Designing a minibinder against a Pyrococcus furiosus methyltransferase

The target is methylated-DNA--protein-cysteine methyltransferase from Pyrococcus furiosus: MILEVRKFQVKNKAVYIGTLSEDKIFGIIFSIDEPEVIRHRIPTLINFLEKRLNKKLEIKEGNSGFSDVVFKTLIGKISNEEAAEFIEVSYLTKFERKLYIYLVENVKRGEVITYGELAKILNTSSRAVGAAVKRNPYPIIVPCHRVIGRKNPYLYTPKPEYKKFLLEVEGWTS

The starting binder has 65 residues: PTMKELLELVKEAYKNNDRDRVIELNRMVVKNYYESEKTPEFLKDYREAVRIVLKFYGIPGLKLD

The two are predicted to dock like this:
């Protein structure tokens, strides 16, 4: 599996984008102005994928070009639907696939949806939505940052400043 | 545990080639990072712990520039 990590300049911030891939993107990690954060996130993503695939992964650093797909999605040069053609979804549960496909197809750049609204649409609990959003292995391409709390946009968000930045790049402010 | 203690545990897990322990310790390093003041001493130990974990996964010299 190829690890590619690249640095991009977006507005006045350094955005680090990493991908683990073969023919498709298996997982994405990013950080904003914090190169240490992307470094410590790589082992977490590897472990997540090893559990889902039920095998040990051999990692090689390389140039896949998939970080450019993520970057183009971030800045709106390609749509989330176009970018979703590049992600590997075979290891997702049926629920994760349904939720992530819904977000890609129905919650456009500059728009948001609440956890409660999404839960109603998917006939599930807000807690189940929140858990699936939190474990999203394809940030930016699958736009989980567009899922917000009704009173607190950053509800259930470990890095509220990252979510804020992604929404601001898309032209949304709370 | 302190980041210094976590660093020593990571070194031990690396030496023992203990993948399950490395995974557990990486979670603790990440949690400690988010919960702690980022003093120069803390960051020195944190960066070394992360470097050793990455080296364990075959990523010894990840360059981000």
């Amino acid at each position: 599996m190829i690890l590619e990590v690249r640095k991009f300049q977006v507005k006045n911030k350094a955005v680090y984008i990493g991908t683990l891939s073969e023919d498709k993107i298996f997982g994405i990690i990013f950080s904003i102005d914090e190169p240490e954060v992307i470094r410590h996130r790589i082992p977490t993503l590897i472990n997540f994928l090893e559990k889902r695939l039920n095998k040990k992964l051999e990692i090689k650093e390389g140039n896949s070009g998939f970080s450019d797909v993520v970057f183009k999605t971030l800045i709106g040069k390609i749509s989330n639907e176009e970018a979703a053609e590049f992600i590997e979804v075979s290891y997702l549960t049926k629920f994760e696939r349904k939720l992530y496909i819904y977000l890609v197809e129905n919650v456009k750049r500059g728009e948001v949806i609440t956890y409660g609204e999404l839960a109603k649409i998917l006939n599930t609990s807000s807690r189940a939505v929140g858990a699936a959003v939190k474990r999203n292995p394809y940030p930016i391409i699958v736009p989980c940052h567009r899922v917000i709390g009704r009173k607190n946009p950053y509800l259930y968000t470990p890095k509220p400043e990252y979510k804020k930045f992604l929404l601001e790049v898309e032209g949304w402010t709370s | 545990p302190t980041m210094k203690e976590l660093l020593e545990l990571v070194k031990e897990a690396y030496k023992n080639n203990d993948r399950d322990r490395v995974i557990e310790l990486n979670r603790m390093v990440v949690k400690n990072y988010y919960e702690s003041e980022k003093t120069p001493e803390f960051l020195k130990d944190y960066r070394e712990a992360v470097r050793i974990v990455l080296k364990f996964y075959g990523i010894p010299g990840l360059k981000l520039d």

The site centres on a target helix running from Pro35 to Lys51, beside strands carrying Leu3, Val5 and Glu61. The binder lays its second and third helices against the target helix, while its tail loop reaches the strands. Below, residues belong to the binder unless marked as the target's. All structures and binding effects here are predicted, and none is measured.

Q: Should swapping asparagine 26 to phenylalanine and tyrosine 33 to methionine weaken binding relative to the starting design?

A: Yes, predicted binding is weaker. In helix 2, Phe26 keeps target Pro43 and adds target His40, but Met33 gives up the tyrosine's packing against target Val37 and His40. That loss may outweigh the gain. The start remains the running best.

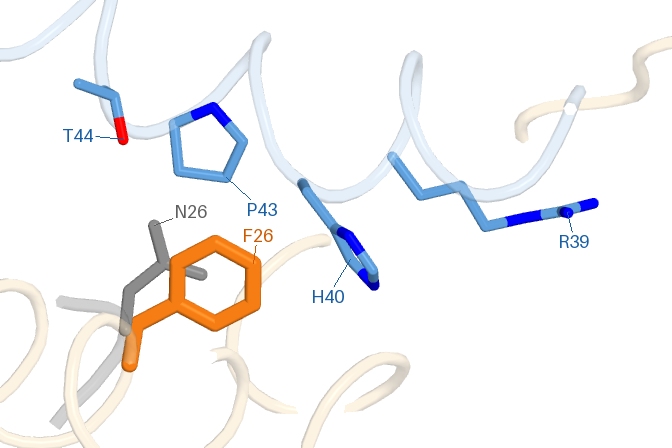
Asparagine 26 to phenylalanine near target His40 and Pro43, with the old side chain gray, the new one orange and target residues blue. The close-ups each come from a single predicted structure, whose polar contacts are dashed; the text goes by what most predictions agree on, which may be fewer bonds.

Q: Stronger, weaker or unchanged: where do valine 22 to isoleucine, asparagine 32 to alanine and leucine 43 to methionine leave binding?

A: Stronger, by prediction. None of these helical positions had a steady target contact, and now Met43 only grazes target Glu36, so the contacts do not explain the gain. All three swaps enter the running best.

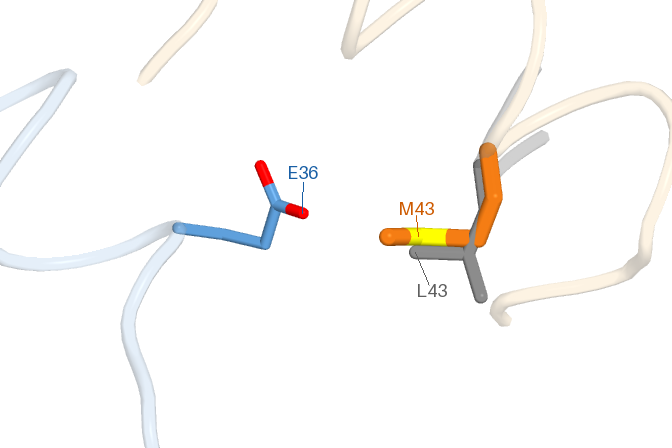
Leucine 43 to methionine beside target Glu36.

Q: True or false: isoleucine 22 back to valine, with leucine 54 to phenylalanine, boosts affinity.

A: False; predicted affinity falls. Position 22 still has no steady partner. In helix 3, Phe54 keeps target Arg39 and Pro43 but loses target Ile42, and Arg47 loses its salt bridge to target Glu36. Neither swap can be blamed alone.

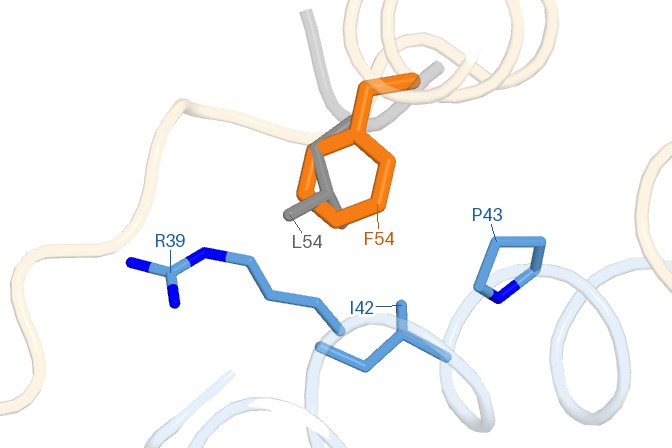
Leucine 54 to phenylalanine near target Arg39, Ile42 and Pro43.

Q: Should arginine 19 to aspartate, tyrosine 46 to leucine and leucine 62 to histidine weaken the running best?

A: Yes, modelled binding is far weaker. Asp19 trades a salt bridge with target Glu50 for one with target Lys56, and His62 adds contacts in the tail. Leu46 still touches target Glu36 but loses the hydrogen bonds to that residue's backbone and to target His40, a plausible cost of removing the hydroxyl.

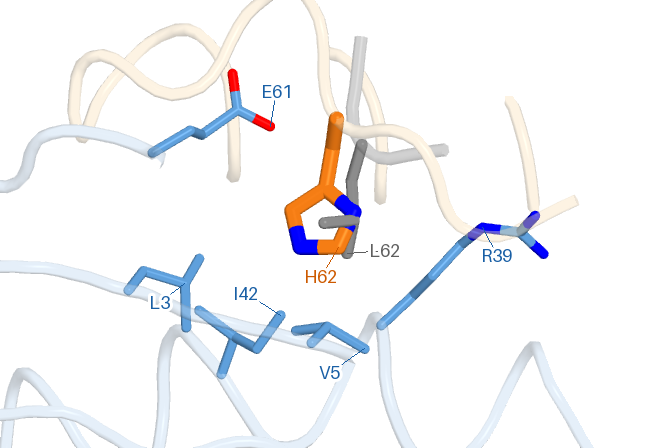
Leucine 62 to histidine near target Val5, Ile42 and Glu61.

Q: Sort tyrosine 34 to aspartate with leucine 62 to phenylalanine: stronger, weaker or no change?

A: Essentially no predicted change, so the running best stands. Asp34 gives up target His40 but forms a salt bridge with target Lys159. Phe62 extends its packing from target Val5 to target Leu3, Ile42 and Glu61. Gains and losses may cancel.

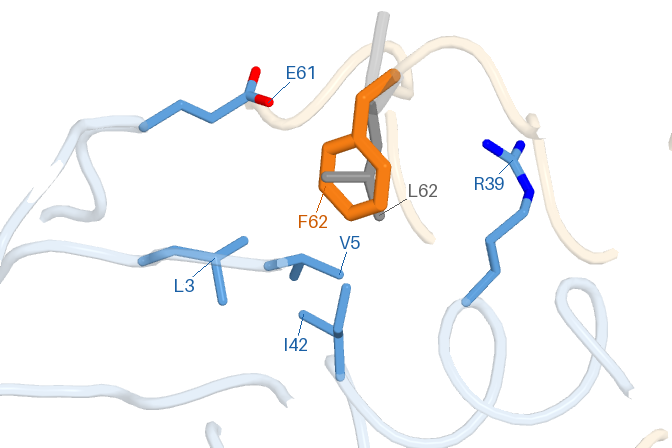
Leucine 62 to phenylalanine near target Leu3, Val5, Ile42 and Glu61.

Q: True or false: arginine 47 to asparagine, tyrosine 57 to phenylalanine and leucine 62 to phenylalanine raise affinity.

A: False; computed affinity drops. Phe57 preserves packing against target Pro43 and Ile46, and Phe62 again broadens its contacts. The short, neutral Asn47 loses both packing and charge pairing with target Glu36, which may explain the decline.

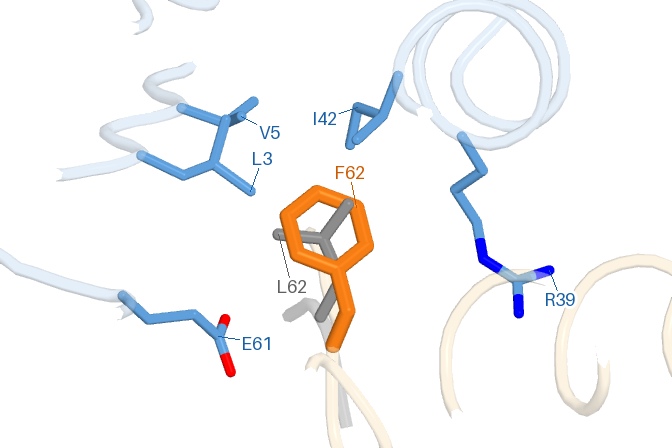
Leucine 62 to phenylalanine near target Leu3, Val5, Arg39 and Ile42.

Q: Should a design with tyrosine 46 to serine and valine 53 to tyrosine bind worse than the running best?

A: Yes, it is predicted to bind far worse. Tyr53 keeps target Pro43 and adds a hydrogen bond to target Asn47. Ser46 still bonds to target His40 but no longer reaches target Glu36, while Val30 and Tyr34 each lose an interaction with target His40. Serine may be too short to bridge this patch.

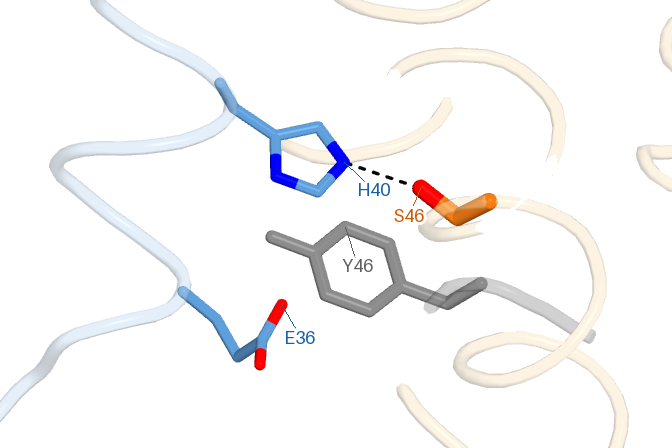
Tyrosine 46 to serine beside target Glu36 and His40.

Q: Which bin fits tyrosine 57 to methionine with leucine 62 to tyrosine: stronger, weaker or no change?

A: Weaker, by a large predicted margin. Met57 retains target Pro43 and Ile46, and Tyr62 adds target Leu3, Arg39 and Ile42, although Leu64 loses target Val5. These contacts do not readily explain so large a drop.

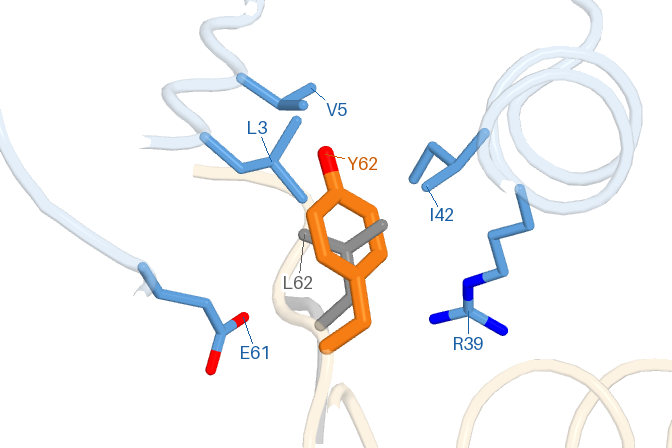
Leucine 62 to tyrosine near target Leu3, Val5, Arg39 and Ile42.

Q: True or false: arginine 19 to tryptophan, arginine 27 to tryptophan and aspartate 65 to glutamate improve affinity.

A: False; expected affinity goes down. Trp27 removes a positive charge near target Lys51, and Glu65 rests against target Lys7. Trp19 still touches target Lys56 but cannot form the salt bridge to target Glu50, possibly the greater effect.

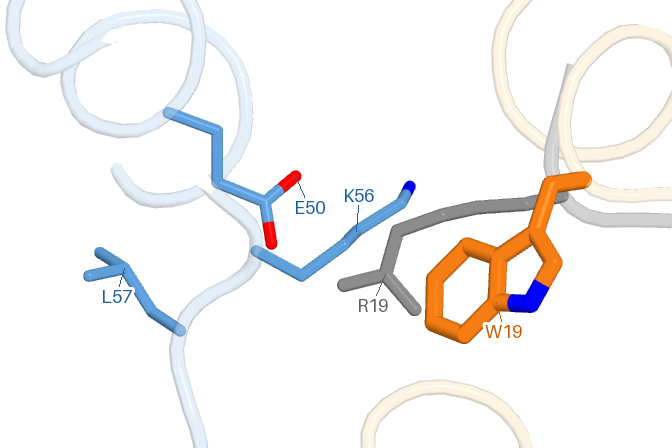
Arginine 19 to tryptophan near target Glu50 and Lys56.

Q: Should tyrosine 46 to histidine, isoleucine 59 to tyrosine and leucine 62 to histidine weaken binding?

A: Yes, predicted binding is far weaker. His46 holds target His40 but loses target Glu36. In the tail, Tyr59 exchanges target Ile59 for target Ile42, and His62 leaves target Val5 without finding another partner. Both regions may contribute.

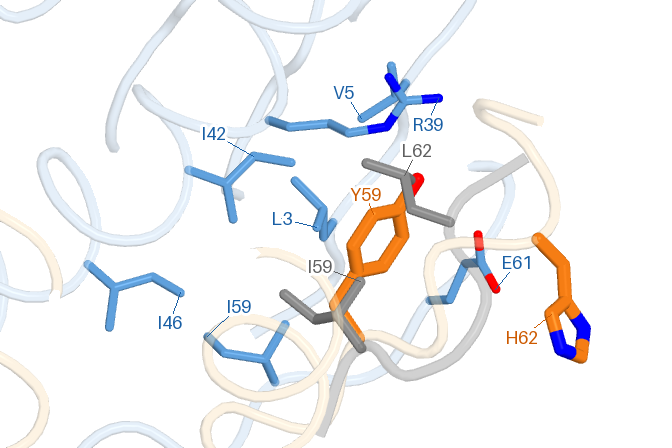
Isoleucine 59 to tyrosine and leucine 62 to histidine near target Leu3, Val5, Ile42 and Glu61.

Q: Is binding stronger, weaker or unchanged with aspartate 45 to asparagine and arginine 47 to lysine?

A: Slightly stronger in the prediction, and both swaps join the running best. Position 45 has no steady target contact before or after. Lys47 lies against target Glu36, here without arginine's salt bridge, and Tyr33 gains a hydrogen bond to target Glu34. The source of the small gain is unclear.

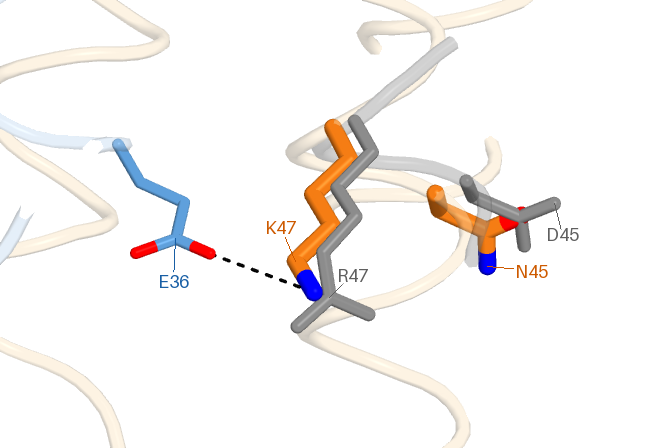
Arginine 47 to lysine and aspartate 45 to asparagine, shown with target Glu36.

Q: True or false: valine 30 to serine with leucine 54 to phenylalanine boosts affinity.

A: False; predicted affinity stays about level, and neither swap is kept. Ser30 touches target His40 as valine does. Phe54 again loses target Ile42, suggesting that this contact is not essential by itself.

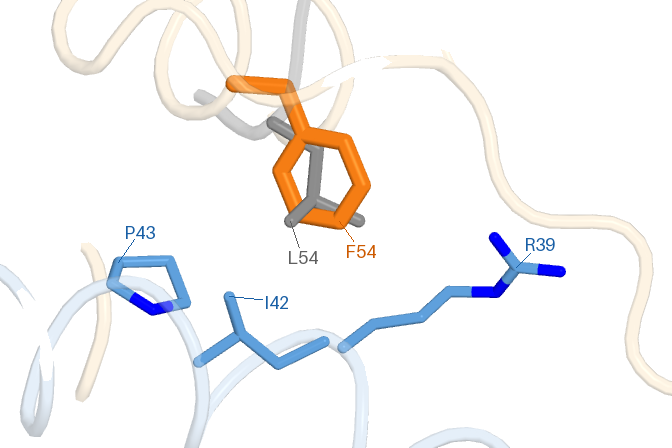
Leucine 54 to phenylalanine beside target Arg39, Ile42 and Pro43.

Q: Should tyrosine 34 to glutamine, lysine 47 to tyrosine and leucine 62 to tyrosine weaken the running best?

A: Yes, computed binding is far weaker. Gln34 loses target His40 and Lys159, and Tyr47 touches target Glu36 without offering a positive charge. Tyr62 adds target Ile42 and Glu61, while the binder's Ile59 loses target Leu3. Any of the swaps could contribute.

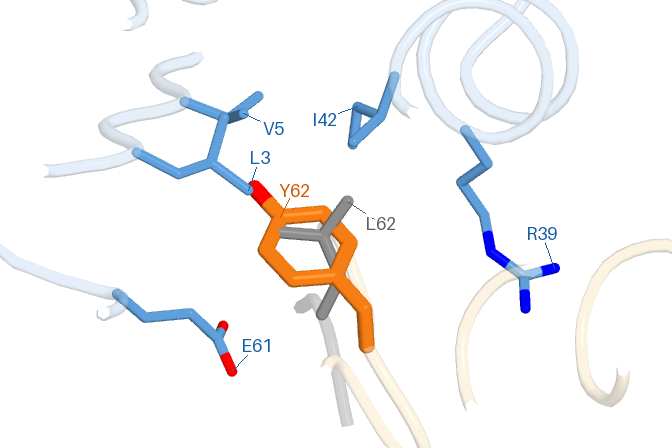
Leucine 62 to tyrosine near target Val5, Ile42 and Glu61.

Q: Sort asparagine 26 to histidine with arginine 27 to lysine: stronger, weaker or no change?

A: Stronger, as modelled, and both swaps enter the running best. His26 keeps target Pro43, and now also packs against target His40 and hydrogen-bonds to its backbone. Lys27, like arginine, sits near the positive target Lys51. The polar ring at 26 is the likelier cause, though it is not tested alone.

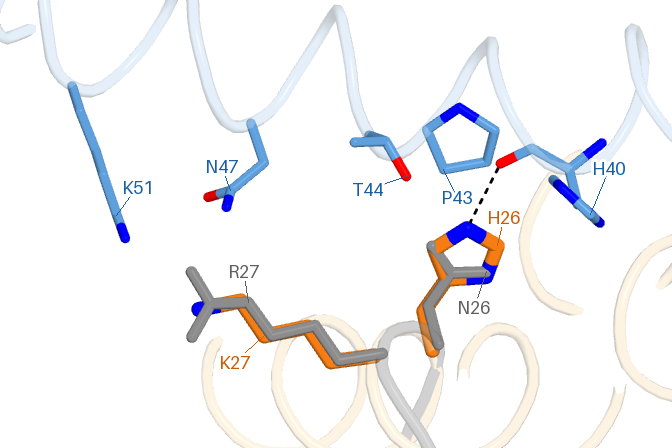
Asparagine 26 to histidine and arginine 27 to lysine near target His40, Pro43 and Lys51.

Q: True or false: tyrosine 34 to lysine with leucine 54 to tyrosine raises affinity.

A: False; predicted affinity falls. Lys34 loses target His40 and Lys159, perhaps repelled by the latter. Tyr54 gains a hydrogen bond to the backbone of target Arg39 but loses target Ile42, and Tyr46 loses its bond to the backbone of target Glu36.

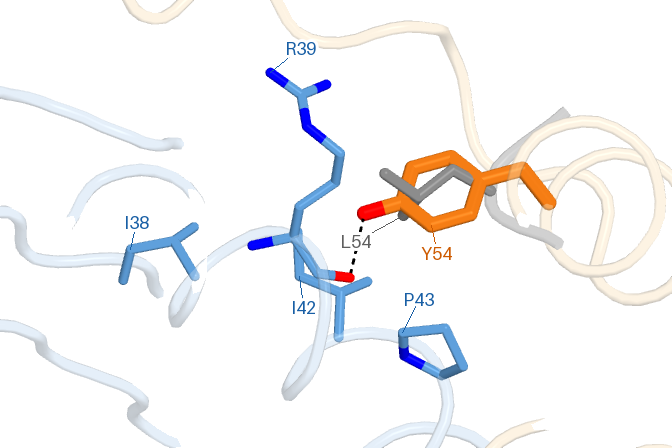
Leucine 54 to tyrosine near target Arg39, Ile42 and Pro43.

The best design overall carries Ile22, His26, Lys27, Ala32, Met43, Asn45 and Lys47. It is predicted to bind far better than the start, with a confidently modelled interface.

Its sequence is: PTMKELLELVKEAYKNNDRDRIIELHKMVVKAYYESEKTPEFMKNYKEAVRIVLKFYGIPGLKLD

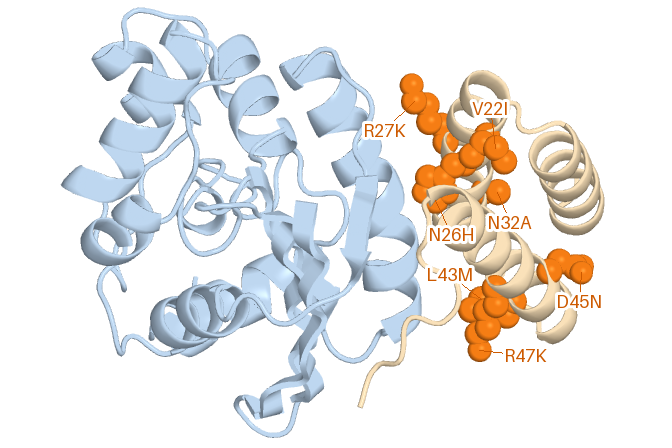
The final complex, with the target pale blue, the binder pale orange and side chains that differ from the start as orange spheres.

The predictions favor a binder that surrounds target His40 with rings that both pack and hydrogen-bond: His26, Tyr34 and Tyr46, supported by Val30 and Tyr33. Tyr46 also reaches target Glu36, and every design replacing it fares far worse, though always alongside other swaps. Long, positive side chains appear to suit positions 19 and 47, which form salt bridges with target Glu50 and Glu36 respectively in the final model.

Val50, Val53, Leu54 and Tyr57 supply nonpolar packing along the target helix, and the binder's Ile59, Leu62 and Leu64 cover the strands. The predictions favor keeping leucine at 54 and 62. No design with a ring at either position improves, and all those with histidine or tyrosine at 62 fare far worse, even when they add contacts.